Researcher: The target is methylated-DNA--protein-cysteine methyltransferase, a DNA repair protein from Lactobacillales. Its site spans the N-terminal strands, their connecting loop and neighbouring helices.

Target sequence: MKLTVPFGSIWLNADDEGLTRVSFFEIENHQTNRFTEQAADELTDYFAGKRTHFTIPLSIHSGTVFQQNVWAALYQIPYGETRSYLDIAQAVNSPKAVRAIGQANSKNPLPIIIPCHRVIGKNGKLTGYLGSSEQDGLSIKKFLLHIENVPVNDD

Starting 93-residue minibinder: MSEIDKLVEEIEKIFEKLDEKIEKQPREIRRSYKQMKAAVDFYKHMGMFSLESLKEFIKKAEKYAQNPDLKEYFEELAEKFKKIYEELIKENQ

Co-folded model of the target and the binder:
Amino acid sequence: MKLTVPFGSIWLNADDEGLTRVSFFEIENHQTNRFTEQAADELTDYFAGKRTHFTIPLSIHSGTVFQQNVWAALYQIPYGETRSYLDIAQAVNSPKAVRAIGQANSKNPLPIIIPCHRVIGKNGKLTGYLGSSEQDGLSIKKFLLHIENVPVNDD
Amino acid sequence: MSEIDKLVEEIEKIFEKLDEKIEKQPREIRRSYKQMKAAVDFYKHMGMFSLESLKEFIKKAEKYAQNPDLKEYFEELAEKFKKIYEELIKENQ
Repeated sequence: MKLTVPFGSIWLNADDEGLTRVSFFEIENHQTNRFTEQAADELTDYFAGKRTHFTIPLSIHSGTVFQQNVWAALYQIPYGETRSYLDIAQAVNSPKAVRAIGQANSKNPLPIIIPCHRVIGKNGKLTGYLGSSEQDGLSIKKFLLHIENVPVNDD
Repeated sequence: MSEIDKLVEEIEKIFEKLDEKIEKQPREIRRSYKQMKAAVDFYKHMGMFSLESLKEFIKKAEKYAQNPDLKEYFEELAEKFKKIYEELIKENQ
């Protein structure tokens, strides 16, 4: 399912159990079902500043056990709050694994809903988004944080 | 005040008139309307519009203008979004 958003488009996919993917790139073999429709409504309300929590069921069948634990820890970060990579590493009992936290963030199957944008670098600096340090990725991360009224450092 | 800023102010006045009428519309129209409002908010915070999103908003507004109850509002929205699109294209010198 293609969803129009302020910065262009996102694509949604689901199975019979819940939402499986949110992508900033087109998904070739996507389904449209009740879960993609619910996610489209909730994401539309999020971008409109009318929603702070998602209720859409998630169906995650990818990633290692470690990566799934990271995504679960990310999911607990409240709207309008941020965490460091070290905070997440400690939350998953792997305090030496900061680089592996970054890799898990870049493989997040459900960005925005699983809030990897709420993990920021040293001194509040934005270091990347979904494995990209390009201007488009950082612009999306900056915008998501602005929706949530989180101050960010541009440098 | 930029030309795009003036067009955005005019769009917001149209939204004020349209807000209640949209609540009674089908899900598709309500979602698209919220997307238009979110893009205006994005512009107000980031100083940017997506050209891809503007093209979609023009297309949807022209479609929804075929409903007599919504016609005048969506015709105006389509015109304003098209002028914003044209202004952004000019900046691509």

Modeller: Every structure and binding effect discussed here is computed, not measured.

Researcher: Binder Q35, on helix 2, touches target T4 and hydrogen-bonds to its backbone. Is Q to W at position 35 likely to make the binder stickier?

Modeller: Yes, likely stickier, and this becomes the baseline. W35 lies against target V5, P6, L43, T44 and F47, hydrogen-bonding to T44. Covering this largely nonpolar patch probably outweighs the lost backbone bond.

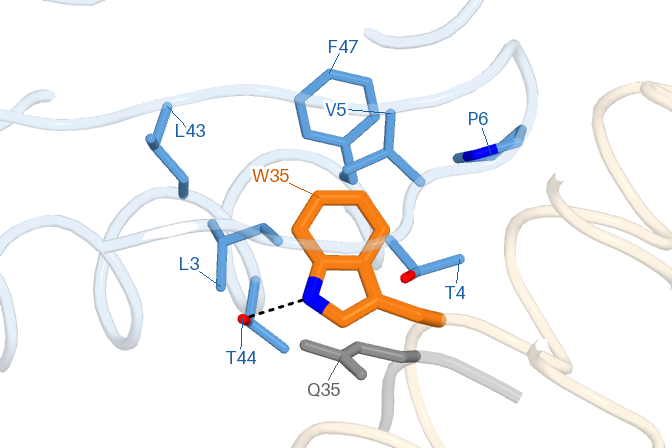
Q to W at position 35, with the old side chain gray, the new orange, and target residues including V5, T44 and F47 blue. Dashes in these pictures mark polar contacts in a single prediction; the text follows the consensus of the predictions, so the two can differ.

Researcher: Binder R27 forms salt bridges with target E37 and D41, S53 bonds to the target backbone at V5 and G8, and F57 touches target T4. Your verdict on R to N at position 27, S to P at 53 and F to E at 57: tighter, looser or the same?

Modeller: Much looser, by prediction, with no reliable bound arrangement. Losing salt bridges or putting proline in helix 3 could contribute, but the effects are inseparable.

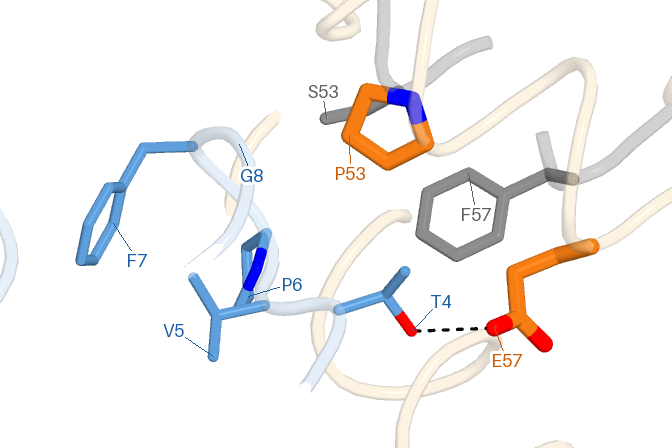
S to P at position 53 and F to E at 57, beside target T4 through G8.

Researcher: Binder W35 covers the patch around target V5 and F47. What is the expected outcome of W to L at position 35?

Modeller: Likely improved, giving a new baseline. L35 contacts target L3, V5, T44 and F47, while binder A38 shifts from target P6 to F47. Leucine probably fits more comfortably, even without a hydrogen bond.

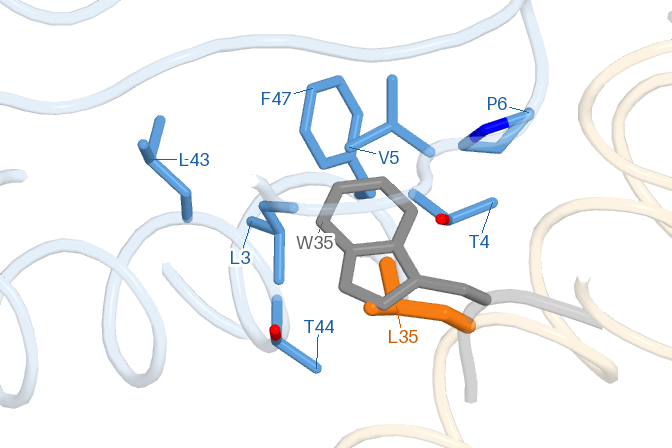
W to L at position 35, near target L3, V5, T44 and F47.

Researcher: Starting from those four leucine contacts, does L to Y at position 35 improve, impair or maintain binding?

Modeller: It likely impairs binding severely, leaving no trustworthy placement. Size alone cannot explain this, since tryptophan is accommodated. Tyrosine's shape or buried hydroxyl may suit the patch poorly.

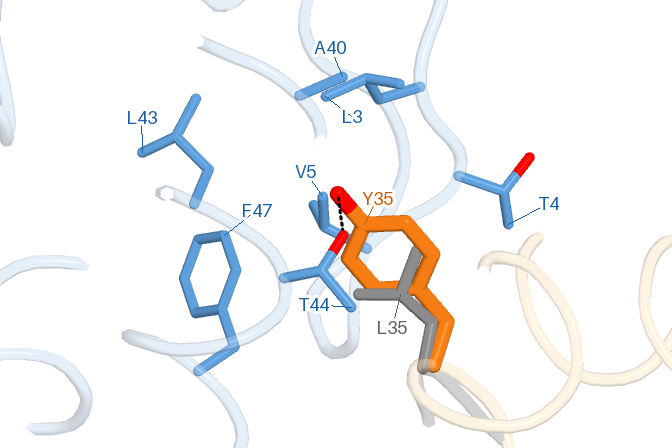
L to Y at position 35, near target V5, T44 and F47.

Researcher: Binder K34 touches target T44 and pairs with D45; binder A38 and F57 touch target F47 and T4, respectively. How is binding affected by K to Y at position 34, A to L at 38 and F to T at 57?

Modeller: Very negatively, the prediction suggests, and the complex is uncertain. A lost salt bridge, crowding or reduced packing could each contribute.

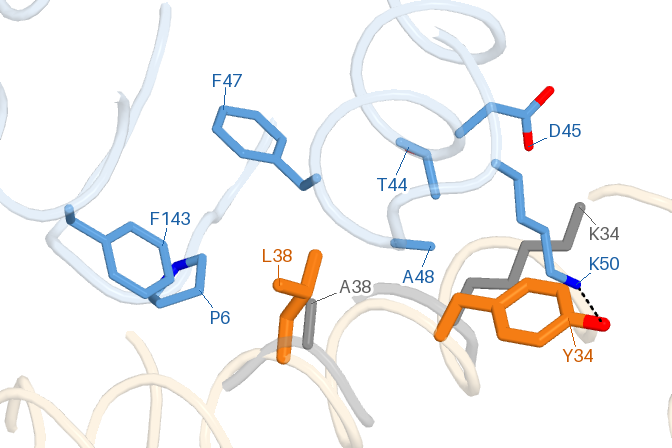
A to L at position 38 and K to Y at 34, near target T44, D45 and F47.

Researcher: Binder E52 touches target G8 and hydrogen-bonds to S9. Is E to D at position 52 likely to make it stickier?

Modeller: No, likely unchanged, so the baseline keeps E52. The shorter aspartate makes no lasting contact, while binder F42 gains target F7. The S9 bond may be dispensable, or offset elsewhere.

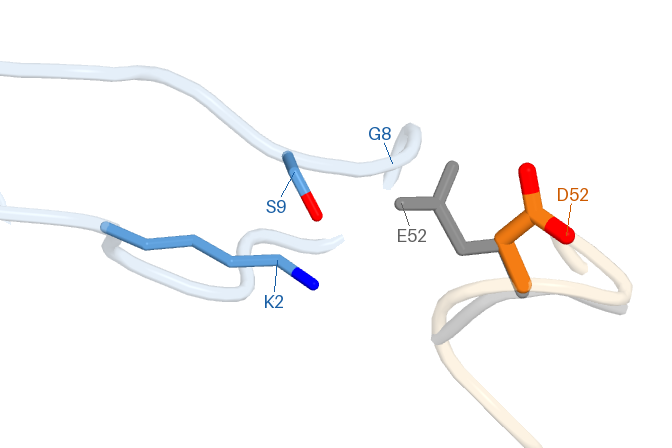
E to D at position 52, near target K2, G8 and S9.

Researcher: Binder L35 occupies the nonpolar patch, S53 bonds to the target backbone, and E56 touches target T4. Tighter, looser or the same with L to Q at position 35, S to M at 53 and E to Q at 56?

Modeller: Far looser in the model, with no dependable docking. Losing leucine's packing and serine's hydroxyl may both matter, though this design isolates neither.

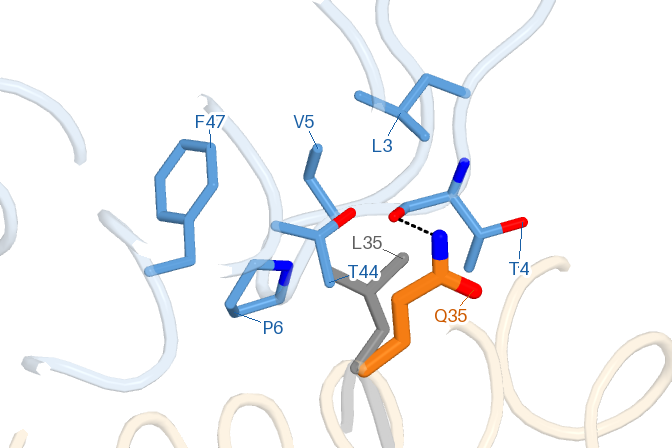
L to Q at position 35, near target L3, V5 and F47.

Researcher: Binder H45, K60 and K63 have no persistent target contacts. What is expected from H to E at position 45, K to E at 60 and K to E at 63?

Modeller: Likely improved binding, and all three enter the baseline. E45 hydrogen-bonds to target H146 and E60 to target T4, while E63 stays unengaged. Binder S53 adds a bond to target P6's backbone. The new bonds or the more negative charge may help, but no single edit earns the credit.

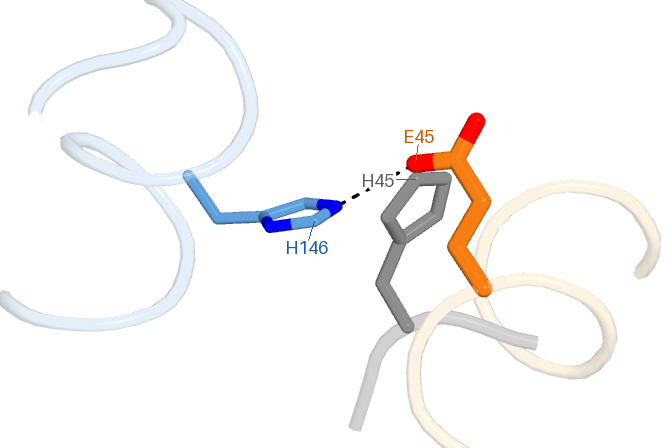
H to E at position 45, beside target H146.

Researcher: Binder L35 still contacts target L3, V5, T44 and F47. Does L to R at position 35 improve, impair or maintain binding?

Modeller: It likely impairs it greatly, and no convincing complex emerges. Burying a charge among nonpolar groups is probably costly.

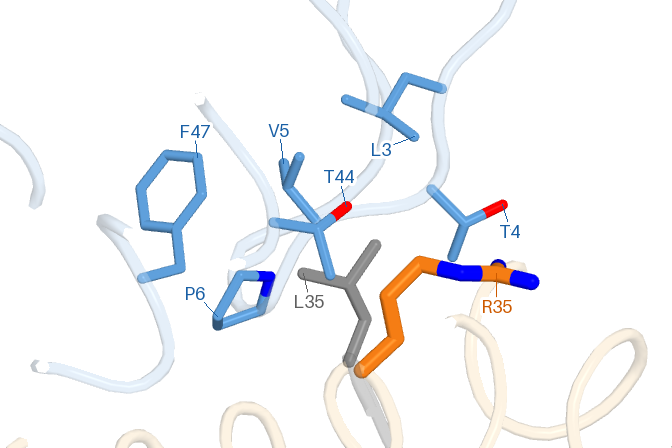
L to R at position 35, near target L3, V5 and F47.

Researcher: With leucine in that same patch, how is binding affected by L to I at position 35?

Modeller: Negatively, by prediction, so leucine stays. I35 keeps target V5, T44 and F47 but trades L3 for T4 and P6. Branching nearer the backbone may fit less well, and isoleucine generally favors helices less.

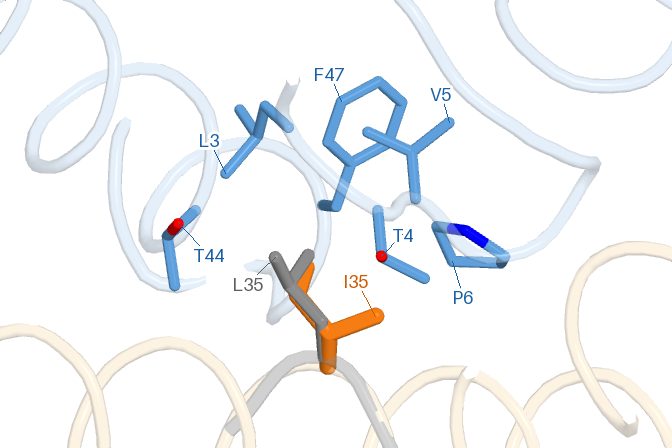
L to I at position 35, near target L3 through P6, T44 and F47.

Researcher: Binder loop residue S50 touches target F7 and bonds to its backbone. Your verdict on S to P at position 50?

Modeller: About the same predicted binding, so serine stays. P50 still touches target F7 without the hydrogen bond, and binder S53 loses its bonds to target V5 and G8. The contacts don't explain why this costs so little.

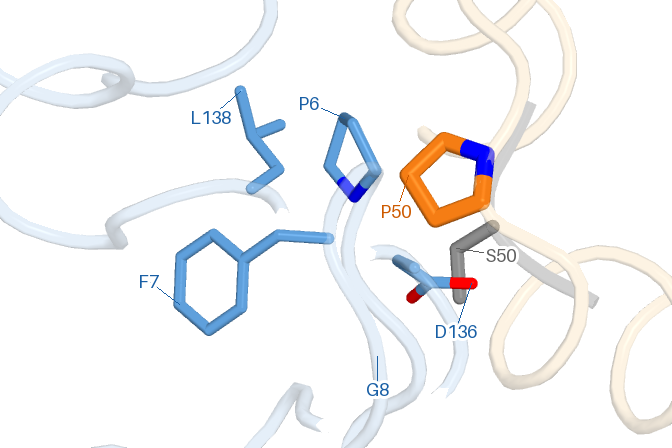
S to P at position 50, near target P6, F7 and G8.

Researcher: Binder A38 only grazes target P6, F47 and A48. What is the expected outcome of A to G at position 38?

Modeller: Likely much impaired relative to the baseline. G38 skims target P6 and F143, while binder R31 and A39 lose packing against target D41 and P6, respectively. Those changes seem small for the penalty; glycine may destabilize helix 2.

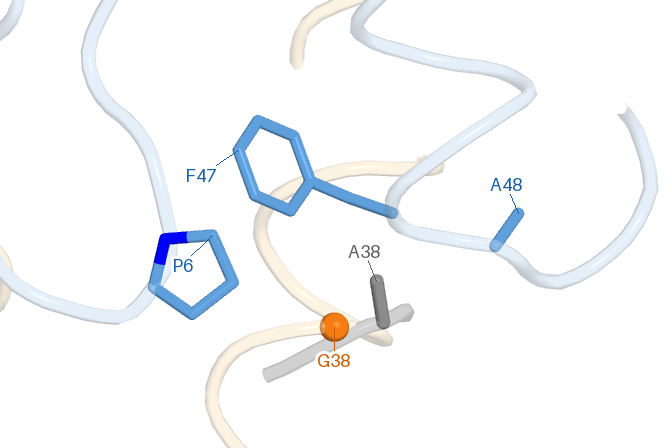
A to G at position 38, near target P6, F47 and A48.

Researcher: Binder F42 rests against target F143. Does F to W at position 42 improve, impair or maintain binding?

Modeller: It likely maintains it, and phenylalanine stays. W42 touches target P6, F143 and I147 and bonds to F47's backbone. Accommodating the larger ring may offset those additions.

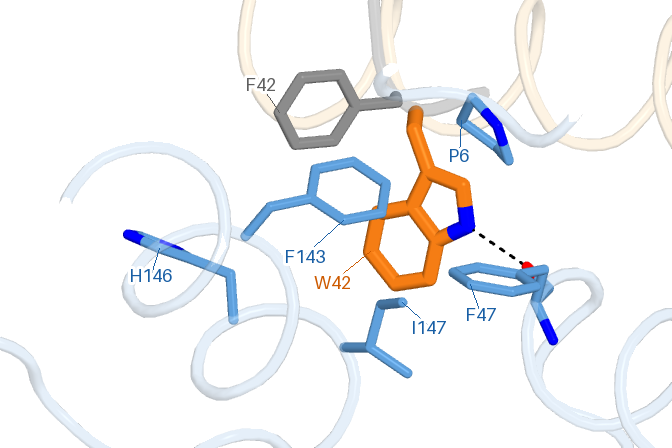
F to W at position 42, near target P6, F47, F143 and I147.

Researcher: Binder R31 pairs with target E37 and D41, L35 fills the nonpolar patch, and S50 holds target F7. How is binding affected by R to I at position 31, L to H at 35 and S to G at 50?

Modeller: Very negatively in the prediction, with the binder's placement unresolved. Lost salt bridges, a polar ring in the patch and a floppier loop are all possible causes.

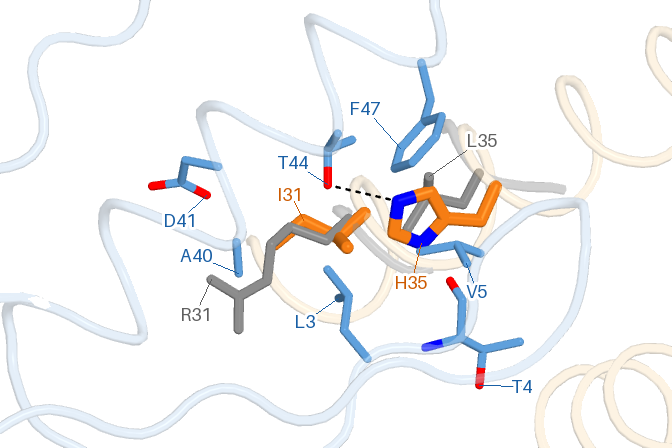
L to H at position 35 and R to I at 31, near target V5, D41, T44 and F47.

Researcher: Besides its salt bridges, binder R31 leans on target A40, D41 and T44. Is R to F at position 31 likely to make the binder stickier?

Modeller: No, likely far less sticky. F31 touches target D41 and T44 but cannot form salt bridges, and binder L35 loses target L3 and V5. Gains elsewhere, including a bond from the binder's own D41 to target H146, apparently cannot compensate. Arginine probably anchors this part of the helix.

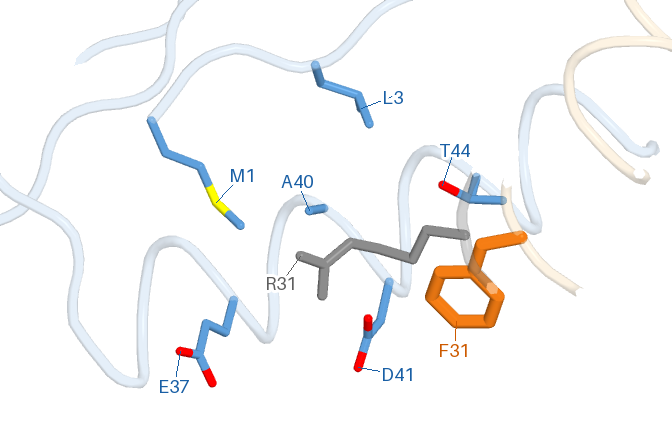
R to F at position 31, near target E37, A40, D41 and T44.

Researcher: Which design comes out best?

Modeller: The one carrying Q to L at position 35, H to E at 45, and K to E at 60 and 63. It is predicted to bind far better than the start, with a confidently modelled interface.

Its sequence: MSEIDKLVEEIEKIFEKLDEKIEKQPREIRRSYKLMKAAVDFYKEMGMFSLESLKEFIKEAEEYAQNPDLKEYFEELAEKFKKIYEELIKENQ

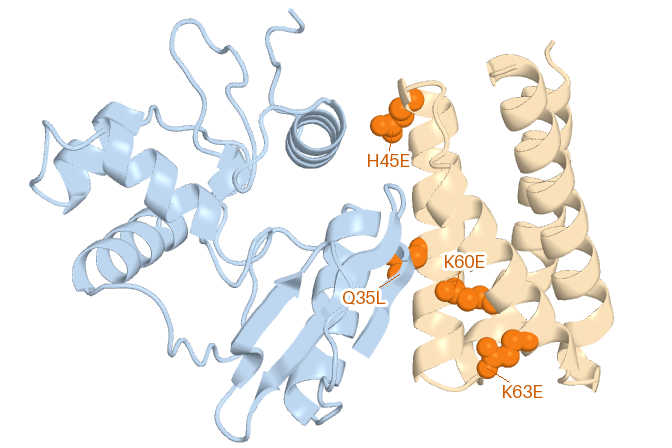
The final complex, with the target pale blue, the binder pale orange and side chains differing from the start as orange spheres.

Researcher: What does this target want from a binder?

Modeller: On binder helix 2, the predictions favor leucine at 35 for the nonpolar patch, arginine at 31 for target E37 and D41, and alanine over glycine at 38. Either phenylalanine or tryptophan serves at 42. Glutamates at 45, 60 and 63 are favored as a group.

Binder R27 and K34 add salt bridges, while S53, E56 and F57 line the target's strands, though their individual importance is unresolved. Position 50 tolerates proline, and 52 aspartate. The predictions argue against tyrosine or arginine at 35, less strongly against isoleucine there, and against exchanging the charge at 31 for an aromatic ring.